A minibinder against clostridial tRNA dimethylallyltransferase

The binder covered a largely helical surface of tRNA dimethylallyltransferase from Clostridia. One target helix presented a row of arginine and lysine side chains, and beside it lay a nonpolar patch of methionine, phenylalanine and tryptophan. All structures and binding effects described here were computed, and none is an experimental observation.

Target sequence: MKKIPIIILTGPTAVGKTNLSIDLAKELNAEIISADSMQIYKYMDIGSAKVTEEETQGVKHYLVDEVTPDYVFSVSEFQKRADDYIQKINKDNKKVLVTGGTGLYLNSLIYDMDFAKSDANNELREKLRIELEENGIDYMHNKLKELDPEAADRIHKNNTKRVIRALEVCLSGEKMNDFSKDLKFNEKYNPIIIVLNRERNHLYERINKRVDIMMDNGLIDEVKNLLKMGYTKDMISMQGIGYKEIIKYLDGEYTLDEAIDIIKRDSRRYAKRQLTWFRRYDDAKWFNLDEYSDSQVLKNDIIMHIEKML

Starting binder: MSEDEQVTLEEFIERVEKLEEGPLDEEEKKEFAEAYNANPELVTDGNVEAAIFFFFFVLMGEYSFF

Modelled complex:
Amino acid sequence: MKKIPIIILTGPTAVGKTNLSIDLAKELNAEIISADSMQIYKYMDIGSAKVTEEETQGVKHYLVDEVTPDYVFSVSEFQKRADDYIQKINKDNKKVLVTGGTGLYLNSLIYDMDFAKSDANNELREKLRIELEENGIDYMHNKLKELDPEAADRIHKNNTKRVIRALEVCLSGEKMNDFSKDLKFNEKYNPIIIVLNRERNHLYERINKRVDIMMDNGLIDEVKNLLKMGYTKDMISMQGIGYKEIIKYLDGEYTLDEAIDIIKRDSRRYAKRQLTWFRRYDDAKWFNLDEYSDSQVLKNDIIMHIEKML
Amino acid sequence: MSEDEQVTLEEFIERVEKLEEGPLDEEEKKEFAEAYNANPELVTDGNVEAAIFFFFFVLMGEYSFF
Repeated sequence: MKKIPIIILTGPTAVGKTNLSIDLAKELNAEIISADSMQIYKYMDIGSAKVTEEETQGVKHYLVDEVTPDYVFSVSEFQKRADDYIQKINKDNKKVLVTGGTGLYLNSLIYDMDFAKSDANNELREKLRIELEENGIDYMHNKLKELDPEAADRIHKNNTKRVIRALEVCLSGEKMNDFSKDLKFNEKYNPIIIVLNRERNHLYERINKRVDIMMDNGLIDEVKNLLKMGYTKDMISMQGIGYKEIIKYLDGEYTLDEAIDIIKRDSRRYAKRQLTWFRRYDDAKWFNLDEYSDSQVLKNDIIMHIEKML
Repeated sequence: MSEDEQVTLEEFIERVEKLEEGPLDEEEKKEFAEAYNANPELVTDGNVEAAIFFFFFVLMGEYSFF
């Protein structure tokens, strides 16, 4: 079976992915799948830096404006929808261009990952204690044996504290294995990974300026309208950078200057974490946008790399 | 250090700073310390990098990633 090529154009927030992605899609005859955790949400346009209809220049975008802010959108949902769109685009004899900076979403396409919903967040130890009470020591030790046979050989079933501790490590280890370097590649796709970057100080200046532009473009009014429509601060969408800080300003917890400073700081931290994530892609080709004075030369260099890897 | 050996908080922070290629500020250190201290036994020499990335996007308030 021939693997479907997927062209991945990624980079940290504010690096300059949007206009380049449009130009690449036109030249490659591609459609765009957004790998951004916030752009999926309707009505959340300014704070997510969502592409406008005019900016798309007629290039089809998927996973933009597809759900309302009260929808719980997960990496499992992203993977399922993106897999379907990849098949559709490929059947139309078009190239697949995945653009966005959400590293776990990119991993869900690059690697063979099976995302089961997990409630390991807050309550795993308590759930294991309840499971022990309901099912007994033999059941719990067999569960450990299934997950970590060597630990099960070392730990007697009557030592319930050690069995539960080992199970916690195993079950969190399985979730942490989704973040391991030893992930198996997805056999459906041939990923061509391109990482855009800038000098760190220049990137941070761009981030800070983009936040000021978001404020000037009406981010506060956008958040007010979301709250007026009935979306609440506890929704996952409303906890995104930019939205949660403006809500705290509107609630009186932050001054406006505090909210803006925190949005800028957290956006810079997010960009740093994205770069740390992307450094794990051994096969990625990195382009430093600061080395290019002519965007056409940058585009041509990227296309030359893509065509070699196809 | 064996793959099963628990990494101390101090060692964990040093590994985060190495991956990030730079120092953490005091608030960042507090956030990573809080994540580590939730269950320090999860962080072993064999899984420390995976734990760091898990904490980047799951425990640091990025709910939309799950």

In the starting model, the binder's E20, E21, D25, E27 and E28 faced the target's R265, R269, K272, R273 and R279. Binder helix 3 laid F53 and F54 against the patch formed by target M176, F179 and W277. Each candidate was made from the baseline, the best design up to that point, and compared with it. Swaps always refer to the 66-residue binder, and any higher residue number belongs to the target.

E21Q+F65L was predicted to be neutral. Glutamine at loop position 21 stayed against R279 but gave up the salt bridge, while residue 65, in the tail, traded Y270 for I236. Binder E62 also gained a hydrogen bond to target S37. The starting design remained the baseline.

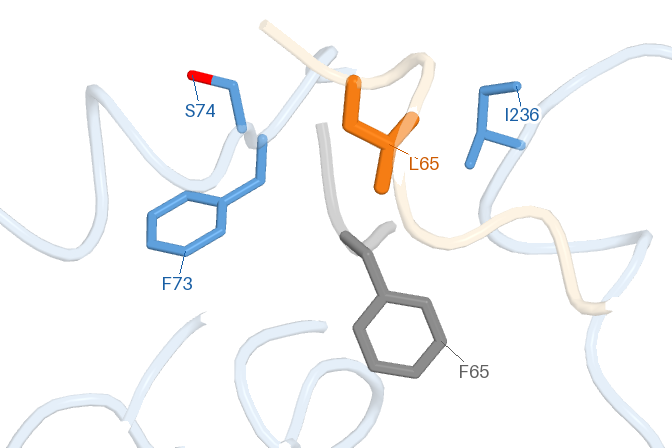
F65L near target F73, S74 and I236, with the old side chain gray, the new one orange and target residues blue. These views use one predicted model apiece and draw its polar contacts as dashes; some don't hold up in repeat predictions, and the text doesn't count them.

With F32Y+F56I, the modelled interface improved. In helix 2, the tyrosine only grazed R273, where phenylalanine had rested against it, and in helix 3 the isoleucine kept contact with R273 and T276. The pose shifted, so that R273 lost its salt bridge to E20, gained one to E31 and met L59. A better fit around this arginine may explain the gain, though neither swap can be credited alone. Both were carried forward.

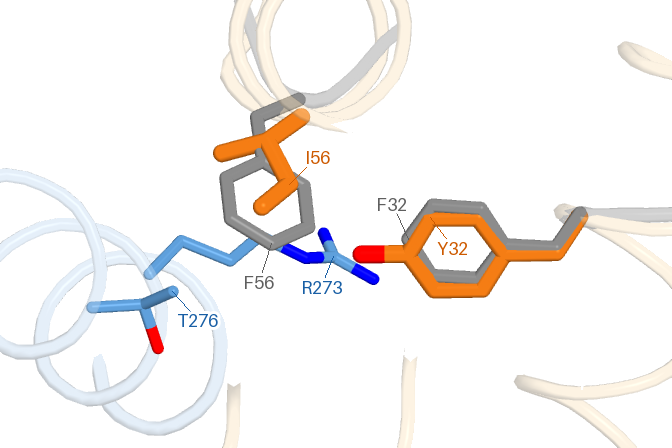
F56I and F32Y with target R273 and T276.

A38V+A50I was strongly disfavored by the calculation. Both alanines had only brushed the target. Valine in helix 2 now reached V169 and C170, and isoleucine in helix 3 pressed against M176, F179 and S180, but the binder moved and lost the salt bridges from E31 to R269 and from E49 to R280. The extra branched bulk probably could not fit without displacing the binder.

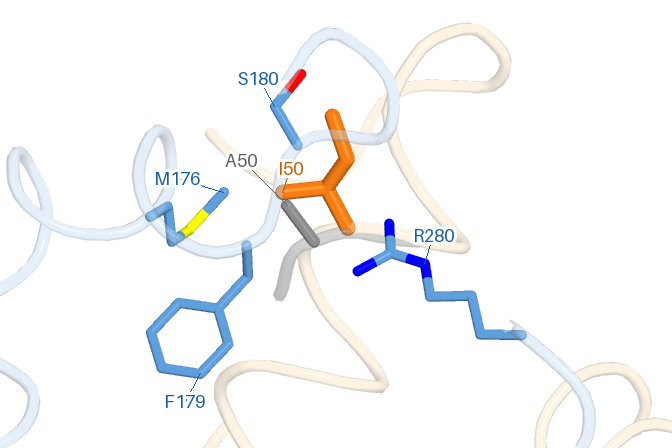
A50I with target M176, F179, S180 and R280.

The F54M+F57A candidate was predicted to bind more tightly and became the baseline. Within helix 3, methionine preserved the contacts with M176 and F179, while alanine still touched F179 and W277 but no longer reached L104. A50 settled onto F179, M60 met Q274 and E28 paired with R273, although some contacts elsewhere lapsed. Removing the two rigid rings may have let the helix seat more comfortably.

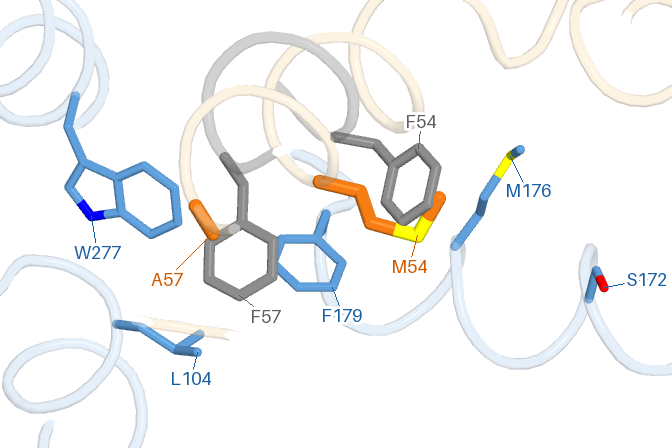
F57A and F54M with target L104, S172, M176, F179 and W277.

F53Y+A57M left the prediction essentially unchanged and was not kept. Tyrosine occupied the same helix 3 site as phenylalanine, among F179, T276, W277 and R280, suggesting that either ring suited it. Methionine restored the reach from position 57 to L104, but binder E62 lost its backbone hydrogen bonds from target G103 and L104, possibly cancelling any gain.

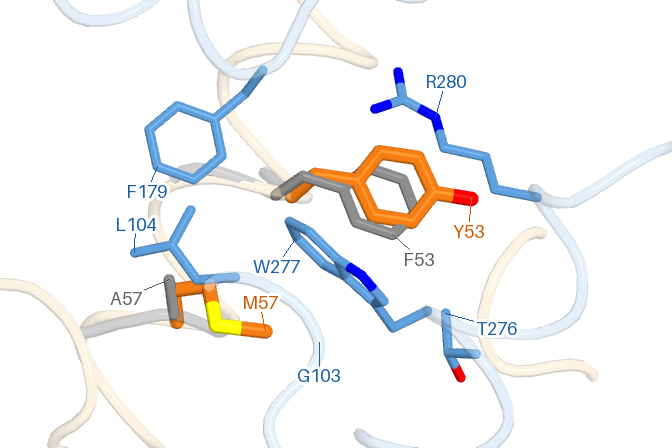
F53Y and A57M with target G103, L104, F179, T276, W277 and R280.

The calculation was indifferent to N39F+E62I, two loop swaps. Phenylalanine replaced a hydrogen bond to R165 with packing along R165, E168 and V169. Isoleucine stayed against T102 and L104, but its side chain could not accept the hydrogen bonds that glutamate had received from the target backbone. New packing may have offset the polar losses, and the baseline stood.

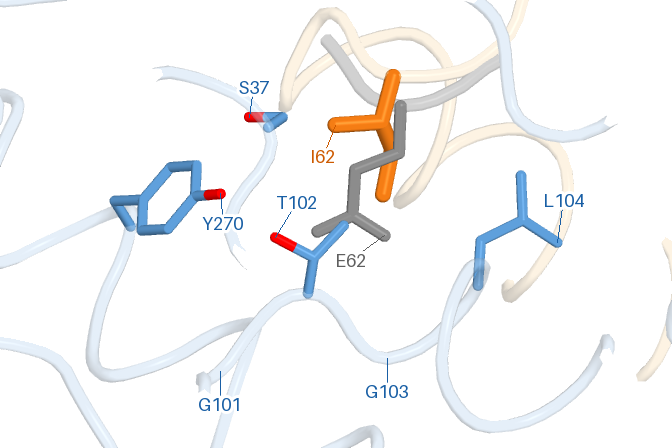
E62I with target S37, G101 to L104, and Y270.

A57I+F66Y made no appreciable difference to predicted binding. Isoleucine touched F179 and W277, as alanine had. The terminal residue, previously without a steady partner, now lay against L104, F115 and F179 and hydrogen-bonded to S118, K175 and D178. Meanwhile L42 left V169, M60 left Q274 and E62 left T102, so docking the tail apparently came at a price elsewhere. Neither swap was retained.

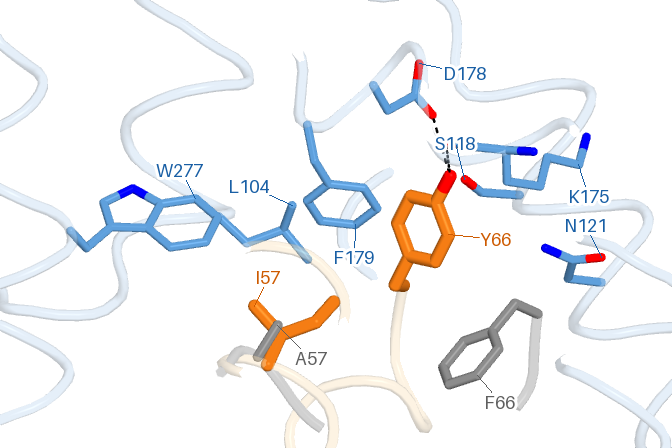
F66Y and A57I with target L104, S118, N121, K175, D178, F179 and W277.

E21S+L42F was neither favored nor disfavored by the calculation. Serine gave up the salt bridge to R279, but the residue made hydrogen bonds to R200, K272 and T276, as a small polar residue close to a surface can. Phenylalanine at loop position 42 kept the leucine's contacts with V169, S172 and M176 and added E168. E20 lost its pairing with K272, and the baseline stayed as it was.

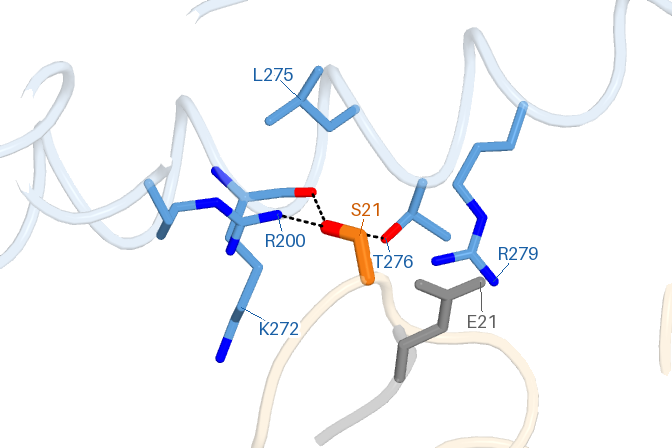
E21S with target R200, K272, L275, T276 and R279.

E21K+A38S was also predicted to be neutral and was set aside. Lysine still lay against R279, now placing like charges close together where there had been a salt bridge. Position 38 had no steady contact before or after. Tolerance of a charge reversal suggested that the ion pair at position 21 contributed little.

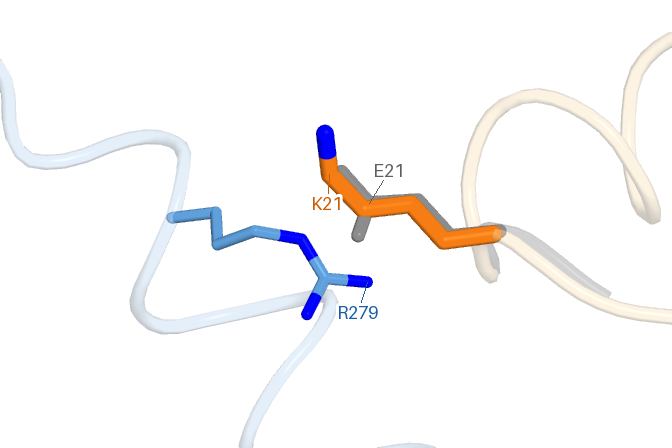
E21K with target R279.

With F53D+L59F, the modelled interface deteriorated sharply. Aspartate formed a salt bridge with R280 and still touched F179, but the ring's packing against T276, W277 and R280 was gone. Further along helix 3, residue 59 stayed on R273. Polar links from L19 to R279, E28 to R273 and E62 to G103 also broke. The likeliest cause was putting a short, charged group, costly to strip of water, into a site that had held an aromatic ring.

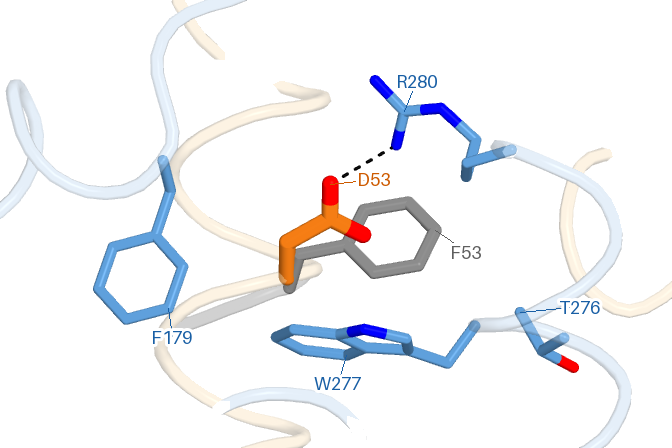
F53D with target F179, T276, W277 and R280.

The tail swaps F65M+F66H left the modelled interface no better or worse. Residue 65 lost its glancing contact with A120 and N122, and histidine 66 only skimmed N122 and E123, where phenylalanine had held nothing steadily. These residues seemed to have little to lose, and the baseline was kept.

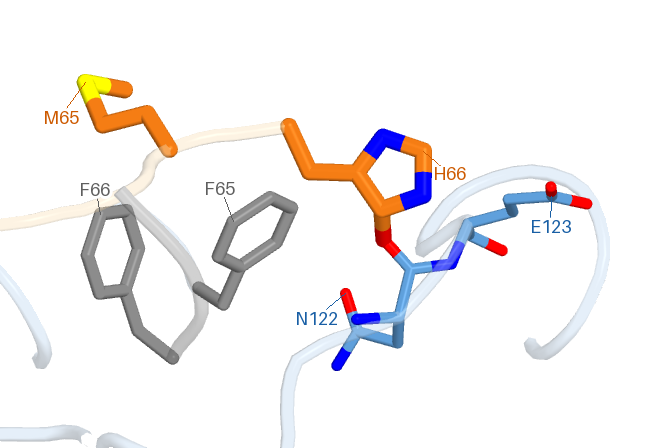
F66H and F65M with target N122 and E123.

E31N+L59F came out level with the baseline in the calculation and was not adopted. Asparagine in helix 2 lost the glutamate's salt bridge to R273, and the bridge from E28 to that arginine went too. Phenylalanine 59 lay against R273 as leucine had. Its harmlessness here pointed further to F53D as the cause of the earlier drop.

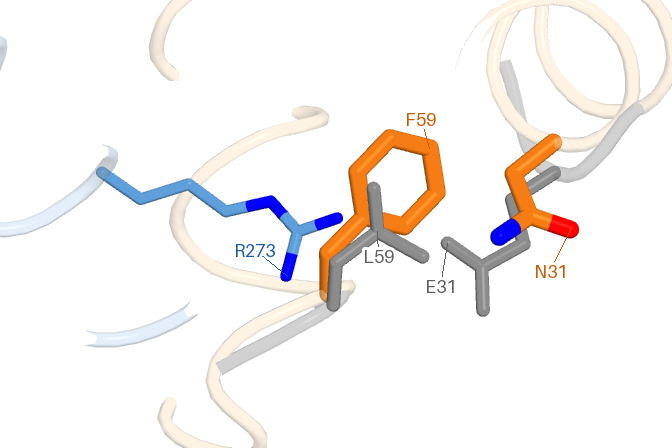
L59F and E31N with target R273.

Predicted binding held steady with E31Y+E62Q, leaving the baseline in place. Tyrosine 31 found no stable partner, so the bridge to R273 again appeared dispensable. Glutamine 62 stayed on T102 and L104, kept the hydrogen bond to the L104 backbone and exchanged the one to G103 for one to Y270. A neutral amide seemed an adequate substitute for the acid.

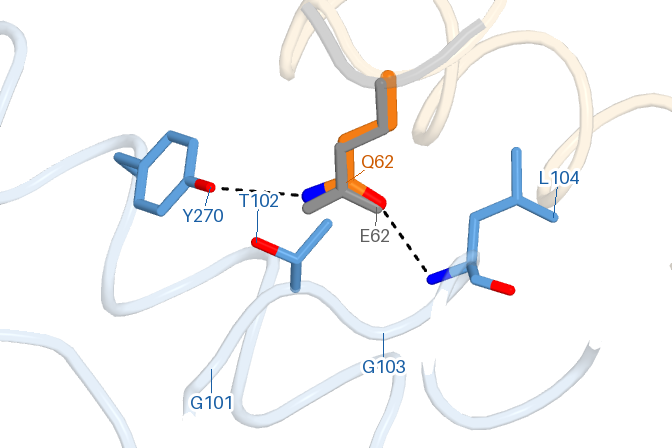
E62Q with target G101 to L104 and Y270.

The E21L+E41L candidate was predicted to bind more weakly. Leucine 21 lost the salt bridge to R279 but lay against it and L275, with a backbone hydrogen bond to R200. In the loop after helix 2, leucine 41 lost the glutamate's salt bridge to R165 and found no replacement, and N39 let go of the same arginine. Since other swaps at 21 had been tolerated, releasing R165 was the more plausible cause, although E41L was never tested alone.

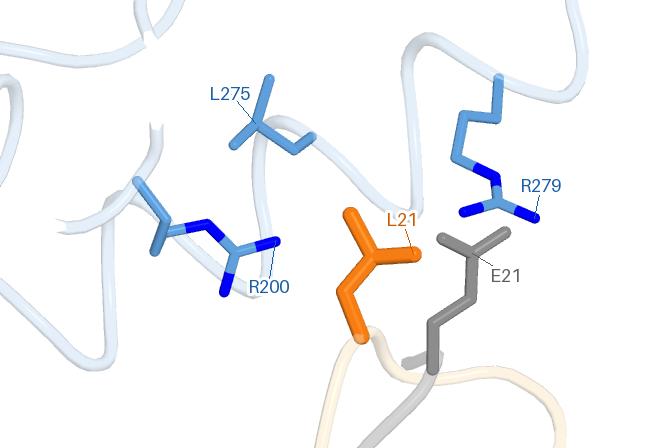
E21L with target R200, L275 and R279.

P23K+E27S was computed to be neutral and was not carried forward. The loop proline had only grazed K272, and lysine made no lasting contact. Serine in helix 2 replaced a salt bridge to R265 with a hydrogen bond to R269. E31 picked up R269 and Y32 bonded to R273 as E28 released it, suggesting a polar network able to change partners.

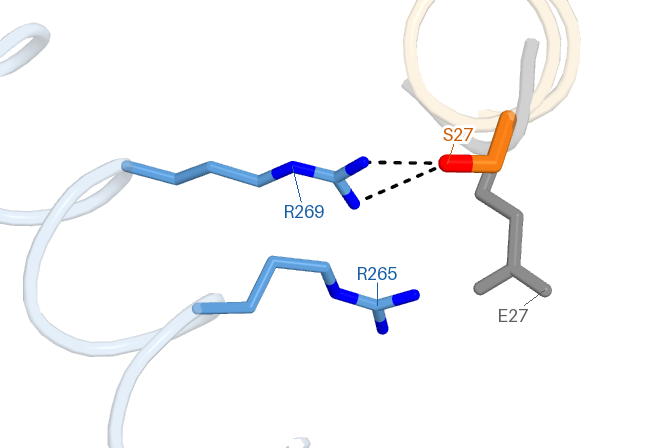
E27S with target R265 and R269.

E20Q+A51L brought no clear change in predicted binding. Glutamine in helix 1 lost the salt bridge to K272 but remained against K272 and T276, and its backbone bonded to R279. Leucine in helix 3 touched M176 just as alanine had, gaining no new partner from its extra size. Neither swap was kept.

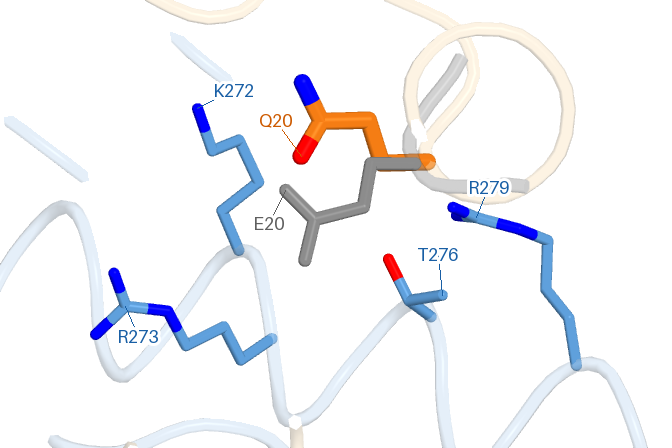
E20Q with target K272, R273, T276 and R279.

The best design therefore carried F32Y+F54M+F56I+F57A. The calculation favored it over the start by a large margin, and its interface was predicted with confidence.

Final binder: MSEDEQVTLEEFIERVEKLEEGPLDEEEKKEYAEAYNANPELVTDGNVEAAIFMFIAVLMGEYSFF

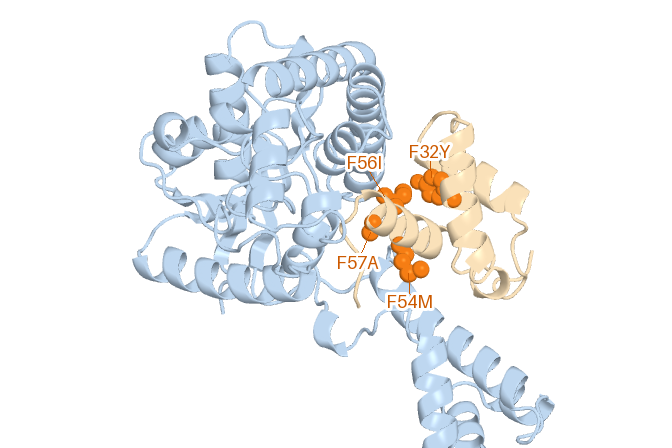
The final complex, with the target pale blue, the binder pale orange and side chains that differ from the start as orange spheres.

Taken together, the predictions favored a binder whose helix 3 fitted closely against target M176, F179 and W277. Position 53 appeared to need an aromatic ring, with phenylalanine or tyrosine serving. Around it, the favored design had slimmer nonpolar side chains: M54 with A57, and I56, which arrived with Y32. Position 57 also tolerated methionine or isoleucine, and 51 accepted leucine, so smallness was not a general rule.

Acidic residues between binder positions 20 and 31 complemented the target's basic helix, but the salt bridges from 20, 21, 27 and 31 could each be given up. The pairing of binder E41 with target R165 looked more worth preserving, while extra contacts from the loops and tail brought no net gain. With the caution that every swap came paired with another, the predictions argued against replacing the ring at 53 with a short acid, adding branched bulk at 38 and 50 together, or exchanging both glutamates at 21 and 41 for leucine.